Biochemist: What is the starting design, and how does it sit on its target, a carrier domain-containing protein from Geobacteraceae?

Target: MTDYTDTIRSFIENEMAGPGPKVTLSPSDSLIDKGIVDSLGVQRLIAYLEKEFGVQIADTEIVPEHFETISAVAQFINWKLTAKE

Starting 94-residue minibinder: PSKEEIKKALEKVLELPEEELKEEMKKFVEKYKKEEEDREEAKREVEKYMKELKEAEEAVKKGKKKAKKKKRRIYRLLQFYLGKFLIIILRRLN

Structure prediction before any mutation:
């Protein structure tokens, strides 16, 4: 029912894609290769995700695989929200 | 940490040119030298990518195909790990 992809895409496009012209991102675009999730971008994205979704992202979970694409981020957040003990 | 504290930290790092970014990365790594065994694992990952970056730089000098793209990818991954270290530091400031 809940699809987090559009919410996450909107944040990344509007707040992280840099000061230049608006960038449109597909869910499969590499955020790392495009330089969107660089040293500052990963900090901003994680702070947003923790606040927006009420999750805690462990230091060990901060790995490129989880943040490579919008789809990967959405899957990771969905996993955090549904699989908690 | 407050929203405003996060914004101030981000603004400082955003203005760093590439050379200063490397210096700040060195400082953050030194600050975490004394902590957990998880730091040793992360250090090994960074050292691995630094070695691969050096090899990719030599391949670019030799004009090998795709060496420029591989070098850029590795540099992006190092930037990601710098961001990870910054997150860990910000969490420790609380």
């Amino acid at each position: 029912m809940t699809d987090y992809t559009d919410t996450i895409r909107s944040f990344i496009e509007n707040e992280m894609a840099g000061p230049g012209p608006k960038v449109t991102l597909s869910p499969s675009d590499s955020l790392i290769d495009k330089g969107i999730v660089d040293s500052l971008g990963v900090q901003r994205l994680i702070a947003y995700l923790e606040k927006e979704f009420g999750v805690q992202i462990a230091d060990t979970e901060i790995v490129p695989e989880h943040f490579e694409t919008i789809s990967a981020v959405a899957q990771f957040i969905n996993w955090k929200l549904t699989a908690k003990e | 940490p407050s929203k405003e504290e996060i914004k101030k930290a981000l603004e400082k790092v955003l203005e760093l040119p590439e050379e200063e970014l490397k210096e700040e990365m060195k400082k953050f790594v030194e600050k975490y030298k004394k902590e957990e065994e998880d730091r040793e694992e992360a250090k090994r990952e960074v050292e691995k990518y630094m070695k691969e970056l050096k090899e990719a730089e030599e391949a670019v000098k030799k004009g090998k195909k795709k060496a420029k793209k591989k070098k850029r990818r590795i540099y992006r991954l190092l930037q990601f790990y710098l961001g990870k270290f910054l997150i860990i530091i910000l969490r420790r400031l609380n």

Structural biologist: All structures and binding outcomes here are computed, not measured. The binder docks mainly through helix 4, its Phe80 lying against target Val37, Val42, Ile62, Val63, Pro64 and Phe67. On either side are salt bridges, from Arg73 to target Asp33 and Glu68, and from Arg91 to target Glu50 and Asp59.

Biochemist: The first round swaps helix 1's Leu10, which touches target Leu40. What does L10Q do to affinity?

Structural biologist: It leaves predicted affinity about the same. Gln10 hydrogen-bonds to target Gln43, perhaps offsetting the lost hydrophobic contact. The start remains the working design.

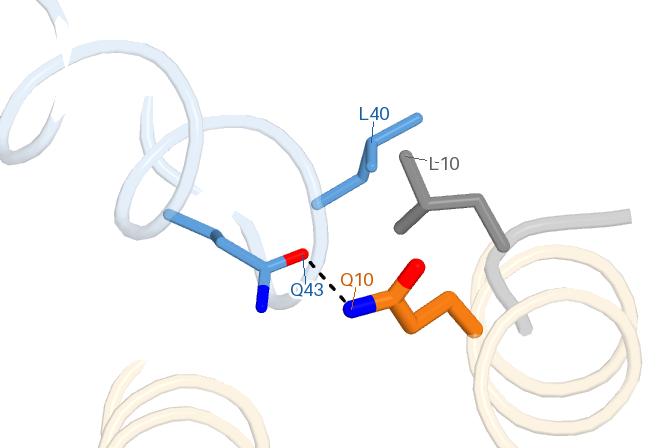
L10Q, with the old side chain gray, the new one orange, and target Leu40 and Gln43 blue. These views use one predicted model apiece and draw its polar contacts as dashes; the description keeps to bonds found in a majority of the models.

Biochemist: Helix 4's Lys84 hydrogen-bonds to the backbone of target Asp59 and Ile62 and leans on the latter. Which way does K84M move binding?

Structural biologist: Neither way, as modelled, so it is dropped. Met84 still touches target Ile62. New contacts elsewhere, including a salt bridge from binder Arg39 to target Asp59, may compensate for the missing hydrogen bonds.

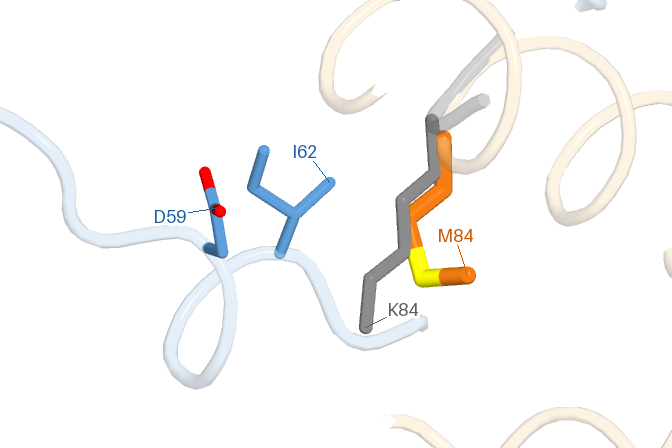
K84M beside target Asp59 and Ile62.

Biochemist: Helix 1's Val13 has no lasting target contact. Is V13I a stronger binder?

Structural biologist: Yes, it is predicted stronger and becomes the working design. Ile13 also stays off the target, while binder Leu14 loses target Leu40 and binder Leu77 loses target Ile32. The contacts don't explain the gain.

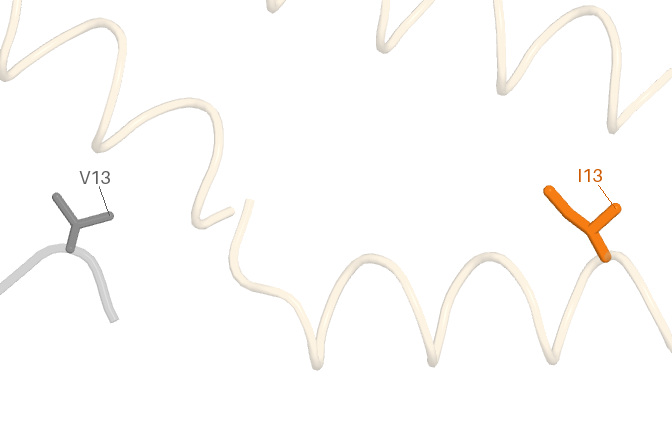
V13I, with no target residue close enough to draw.

Biochemist: Binder Leu14 now lacks a steady contact, and helix 4's Arg92 forms a salt bridge with target Asp59. Is L14I+R92G stronger or weaker?

Structural biologist: Stronger in the prediction, so both swaps stay. Neither new residue engages the target and that bridge disappears, leaving the cause, and each swap's share, unclear.

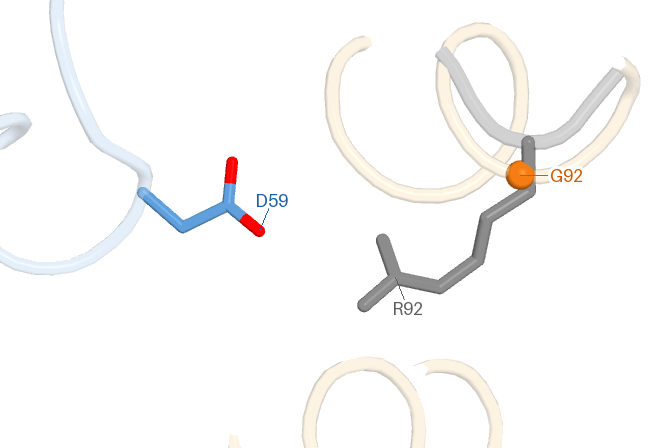
R92G beside target Asp59.

Biochemist: Helix 4's Leu77 rests on target Pro64, while Lys84 holds the target backbone. How does L77F+K84Q compare with the working design?

Structural biologist: It is predicted to bind far more weakly and is discarded. No reliable placement emerges, so I can't describe new contacts or blame either swap.

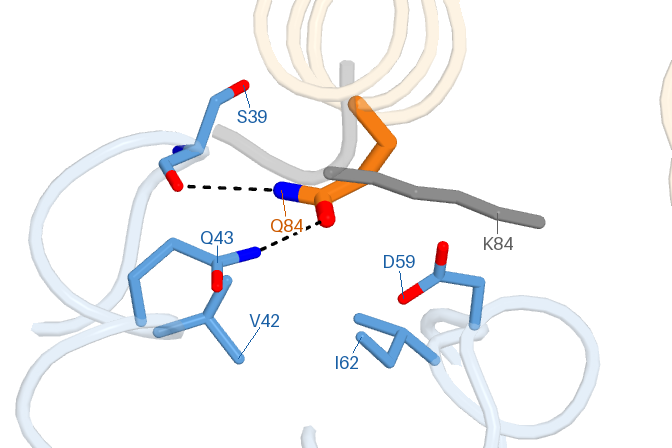
K84Q with target Ser39, Val42, Gln43, Asp59 and Ile62.

Biochemist: Lys33 lies in a binder loop without steady target contact. Is K33M favourable or unfavourable?

Structural biologist: Favourable, as computed, and it carries forward. Met33 makes no steady contact either. Elsewhere, binder Leu10, Leu77 and Ile87 gain target Ser39, Ile32 and Ile46, respectively, while Lys84 loses its hydrogen bonds. A subtle reseating may be responsible.

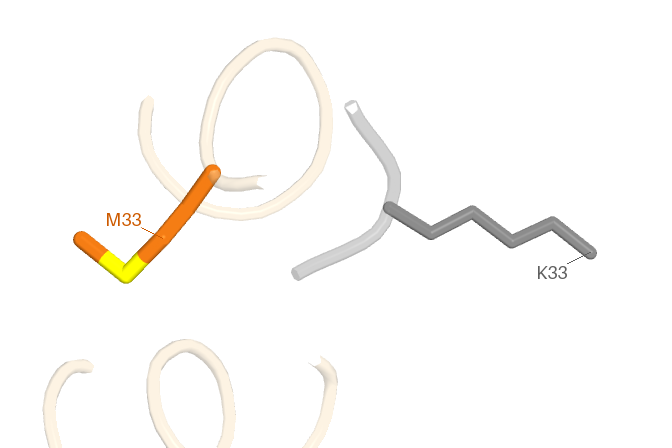
K33M, with no target residue within drawing range.

Biochemist: On helix 4, Gln79 touches target Asp38 and shares a backbone hydrogen bond with target Ser39. Gly83 grazes target Ser39 and Val42. Which way does Q79L+G83T shift binding?

Structural biologist: Predicted binding falls, so neither stays. Leu79 keeps target Asp38 but loses the hydrogen bond. Thr83 bonds to target Ser39's backbone and touches that residue, Leu40, Val42 and Gln43, yet binder Leu10, Leu86 and Ile87 lose contacts. Threonine may wedge the surfaces apart, though its effect isn't isolated.

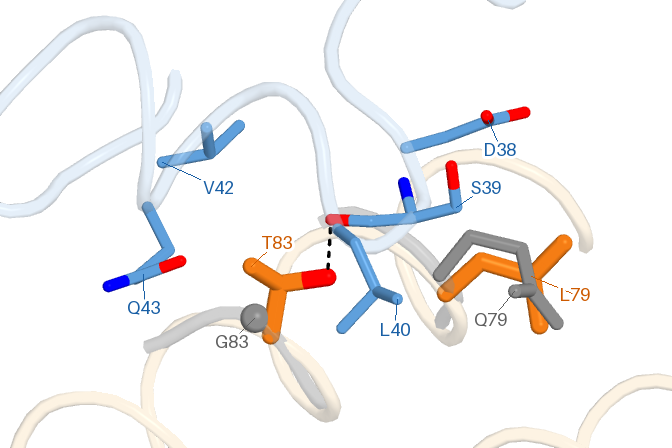
Q79L+G83T with target Asp38, Ser39, Leu40, Val42 and Gln43.

Biochemist: Helix 2's Glu18 has no persistent target contact. Does E18D bind more strongly?

Structural biologist: No, it is predicted weaker and is set aside. Asp18 is also off the interface, so contacts offer no explanation. Aspartate's lower helix propensity might matter.

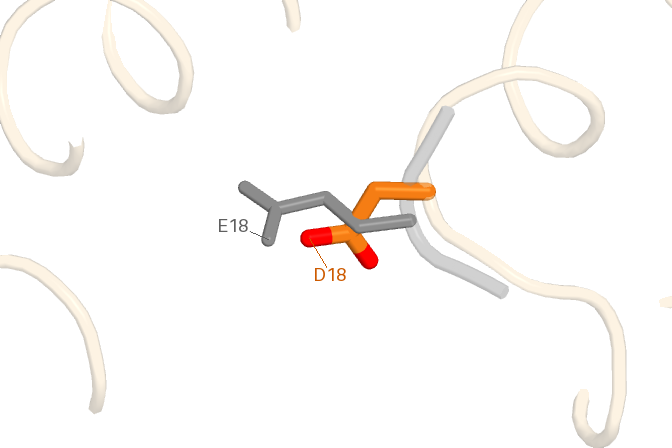
E18D, with no target residue near enough to show.

Biochemist: This round returns to binder Gln79, against target Asp38 and Ser39. Is Q79T stronger or weaker?

Structural biologist: Neither, by prediction, so glutamine stays. Thr79 loses target Asp38 but keeps the backbone bond to Ser39, which may be what counts.

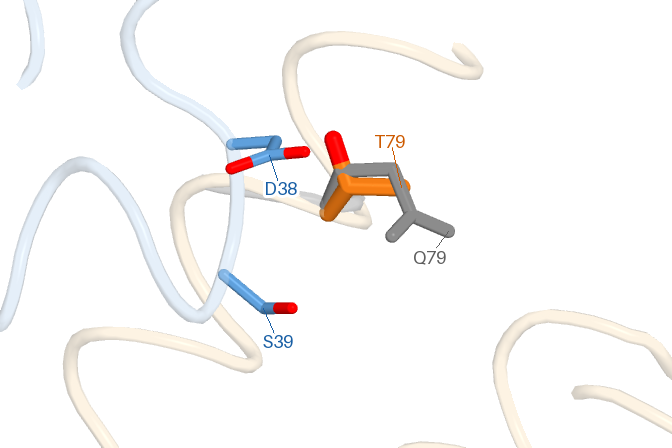
Q79T beside target Asp38 and Ser39.

Biochemist: How does Q79Y, replacing that same glutamine, compare?

Structural biologist: It is expected to bind about as well and isn't adopted. Tyr79 also loses target Asp38 while bonding to Ser39 through its backbone, again suggesting that the main chain matters most here.

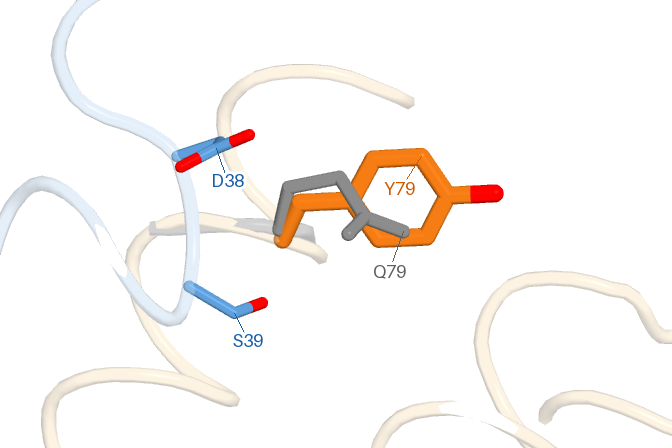
Q79Y beside target Asp38 and Ser39.

Biochemist: Binder Gly83 skims target Ser39 and Val42, and binder Lys84 now just rests on target Ile62. Is G83W+K84V favourable or unfavourable?

Structural biologist: Strongly unfavourable in the model, and rejected. Trp83 bonds to target Asp38's backbone and touches target Gly41 and Val42, while Val84 retains target Ile62. But binder Gln79 loses its backbone bond to target Ser39, and Leu10 its contact there. Tryptophan's bulk plausibly displaces the helix, though valine may contribute.

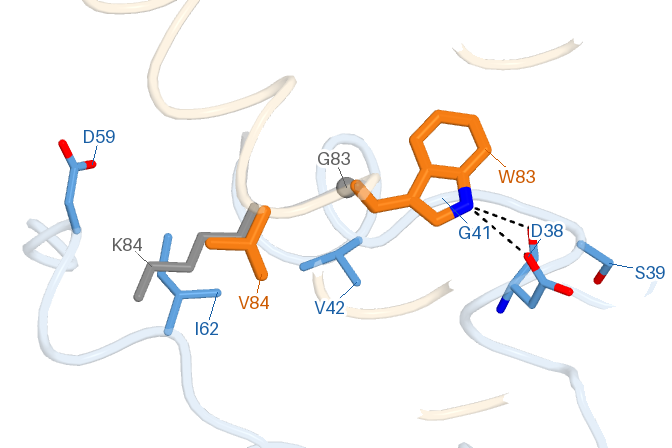
G83W+K84V with target Asp38, Ser39, Gly41, Val42, Asp59 and Ile62.

Biochemist: Helix 4's Leu86 touches target Gln43, while Gly92 and helix 2's Leu21 lack steady contacts. What does L21F+L86Y+G92R do to affinity?

Structural biologist: It raises predicted affinity, and all three join the working design. Tyr86 keeps target Gln43, Arg92 regains its bridge to target Asp59, and Phe21 stays off the interface. Binder Lys7 and Ile14 now reach target Leu40, with Ile14 also meeting Ser39. Charge pairing and closer helix 1 packing may help, but no single swap can be credited.

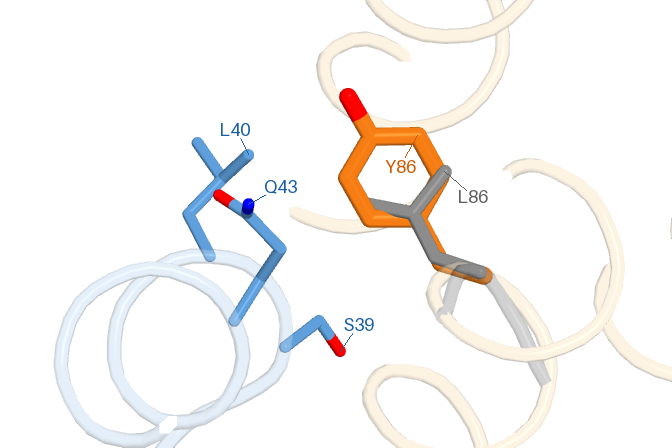
L86Y with target Ser39, Leu40 and Gln43.

Biochemist: Binder Ile13 still has no steady target contact. Which way does the reversal I13V move binding?

Structural biologist: Neither way appreciably, as computed, so isoleucine stays. Val13 makes no contact either. Isoleucine's earlier advantage may depend on the surrounding sequence.

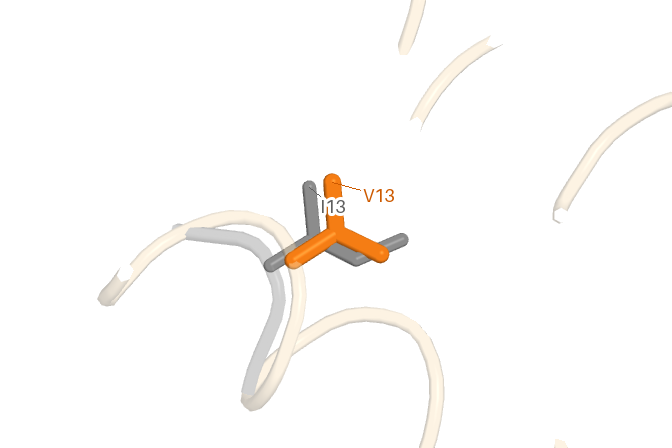
I13V, with no target residue close enough to draw.

Biochemist: Helix 4's Tyr81 touches target Pro64, and Lys84 again bonds to the target backbone. Arg91 bridges to target Glu50 and Asp59 and bonds to target Ile57's backbone. Is Y81F+K84T+R91P stronger?

Structural biologist: No, it is predicted far weaker and is dropped. It finds no dependable docking position. Proline cannot replace arginine's salt bridges and may disrupt the helix, though the other swaps could also hurt.

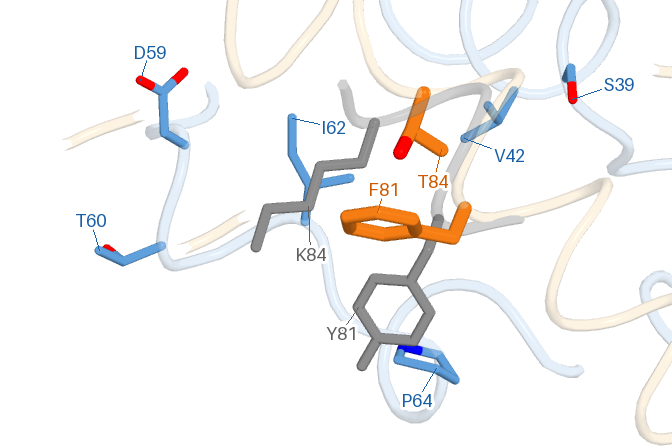
Y81F+K84T overlaid on the earlier pose, with target Ser39, Val42, Asp59, Thr60, Ile62 and Pro64.

Biochemist: Helix 1's Glu11 brushes target Leu40. On helix 4, Leu90 grazes target Gln43, and Ile87 nestles against target Val42, Gln43, Ile46 and Ile62. Is E11R+I87V+L90M stronger or weaker?

Structural biologist: Neither, as modelled, so the working design stands. Val87 keeps only target Gln43 and Ile62, and Met90 has no steady contact. Arg11 settles on target Leu40, possibly balancing the losses.

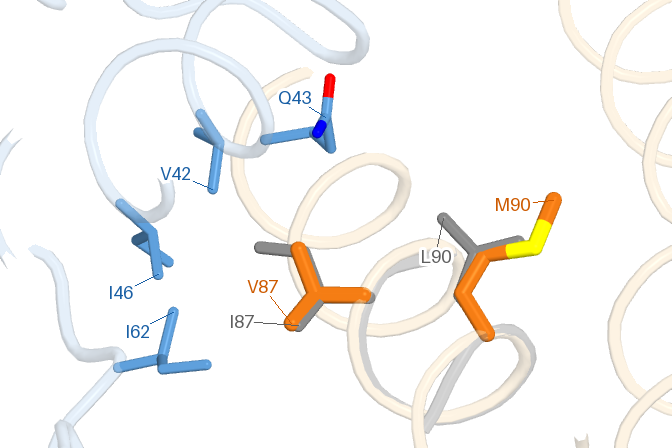
I87V+L90M with target Val42, Gln43, Ile46 and Ile62.

Biochemist: Binder Leu77 touches target Ile32 and Pro64, Tyr81 shares that proline, and Arg91 holds its salt bridges. How does L77K+Y81N+R91V compare?

Structural biologist: It is predicted to bind far more weakly. Lys77 only brushes leucine's partners, while Asn81 and Val91 lose steady contact. Giving up hydrophobic packing and charge pairing together probably explains the drop, and none is kept.

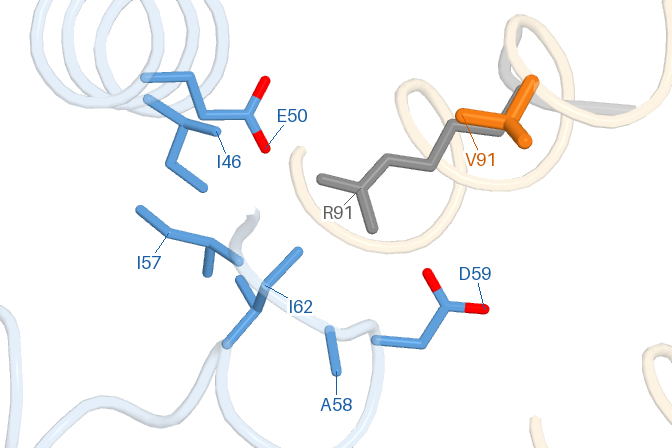
R91V with target Ile46, Glu50, Ile57, Ala58, Asp59 and Ile62.

Biochemist: Which design is best overall?

Structural biologist: The one carrying V13I+L14I+L21F+K33M+L86Y, predicted to bind far better than the start, with a confidently modelled interface: PSKEEIKKALEKIIELPEEEFKEEMKKFVEKYMKEEEDREEAKREVEKYMKELKEAEEAVKKGKKKAKKKKRRIYRLLQFYLGKFYIIILRRLN

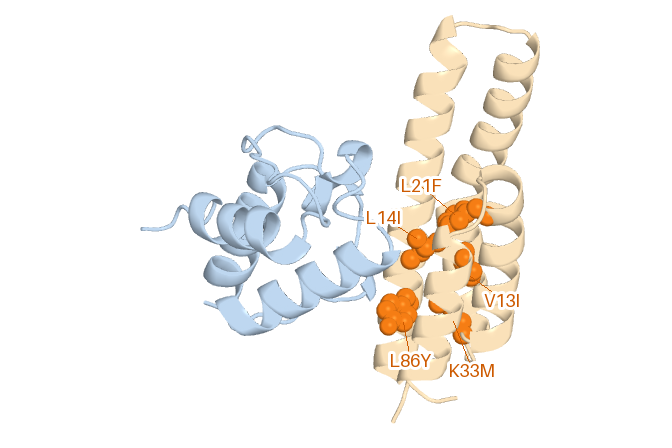
The final complex, target pale blue and binder pale orange, with side chains that differ from the start as orange spheres.

Biochemist: What does this target want from a binder?

Structural biologist: The predictions favour a helix with a hydrophobic middle and positively charged flanks. Binder Phe80, never varied, covers the central nonpolar patch. Leu77 and Tyr81 cover target Pro64, and Ile87 reaches target Val42, Ile46 and Ile62. Binder Arg73 and Arg91 meet the acidic edges, while Arg92's bridge seems optional. Helix 1 adds Leu10 and Ile14 against target Ser39 and Leu40.

Binder position 79 accepts glutamine, threonine or tyrosine, all preserving the backbone bond to target Ser39. Position 84 accepts long side chains, lysine or methionine, and glycine looks safest at 83. Residues off the interface matter too, with Met33 and Glu18 preferred.

On the evidence of combined swaps only, the predictions favour avoiding bulk at binder position 83, polar replacements at 77 and 81, and the loss of Arg91.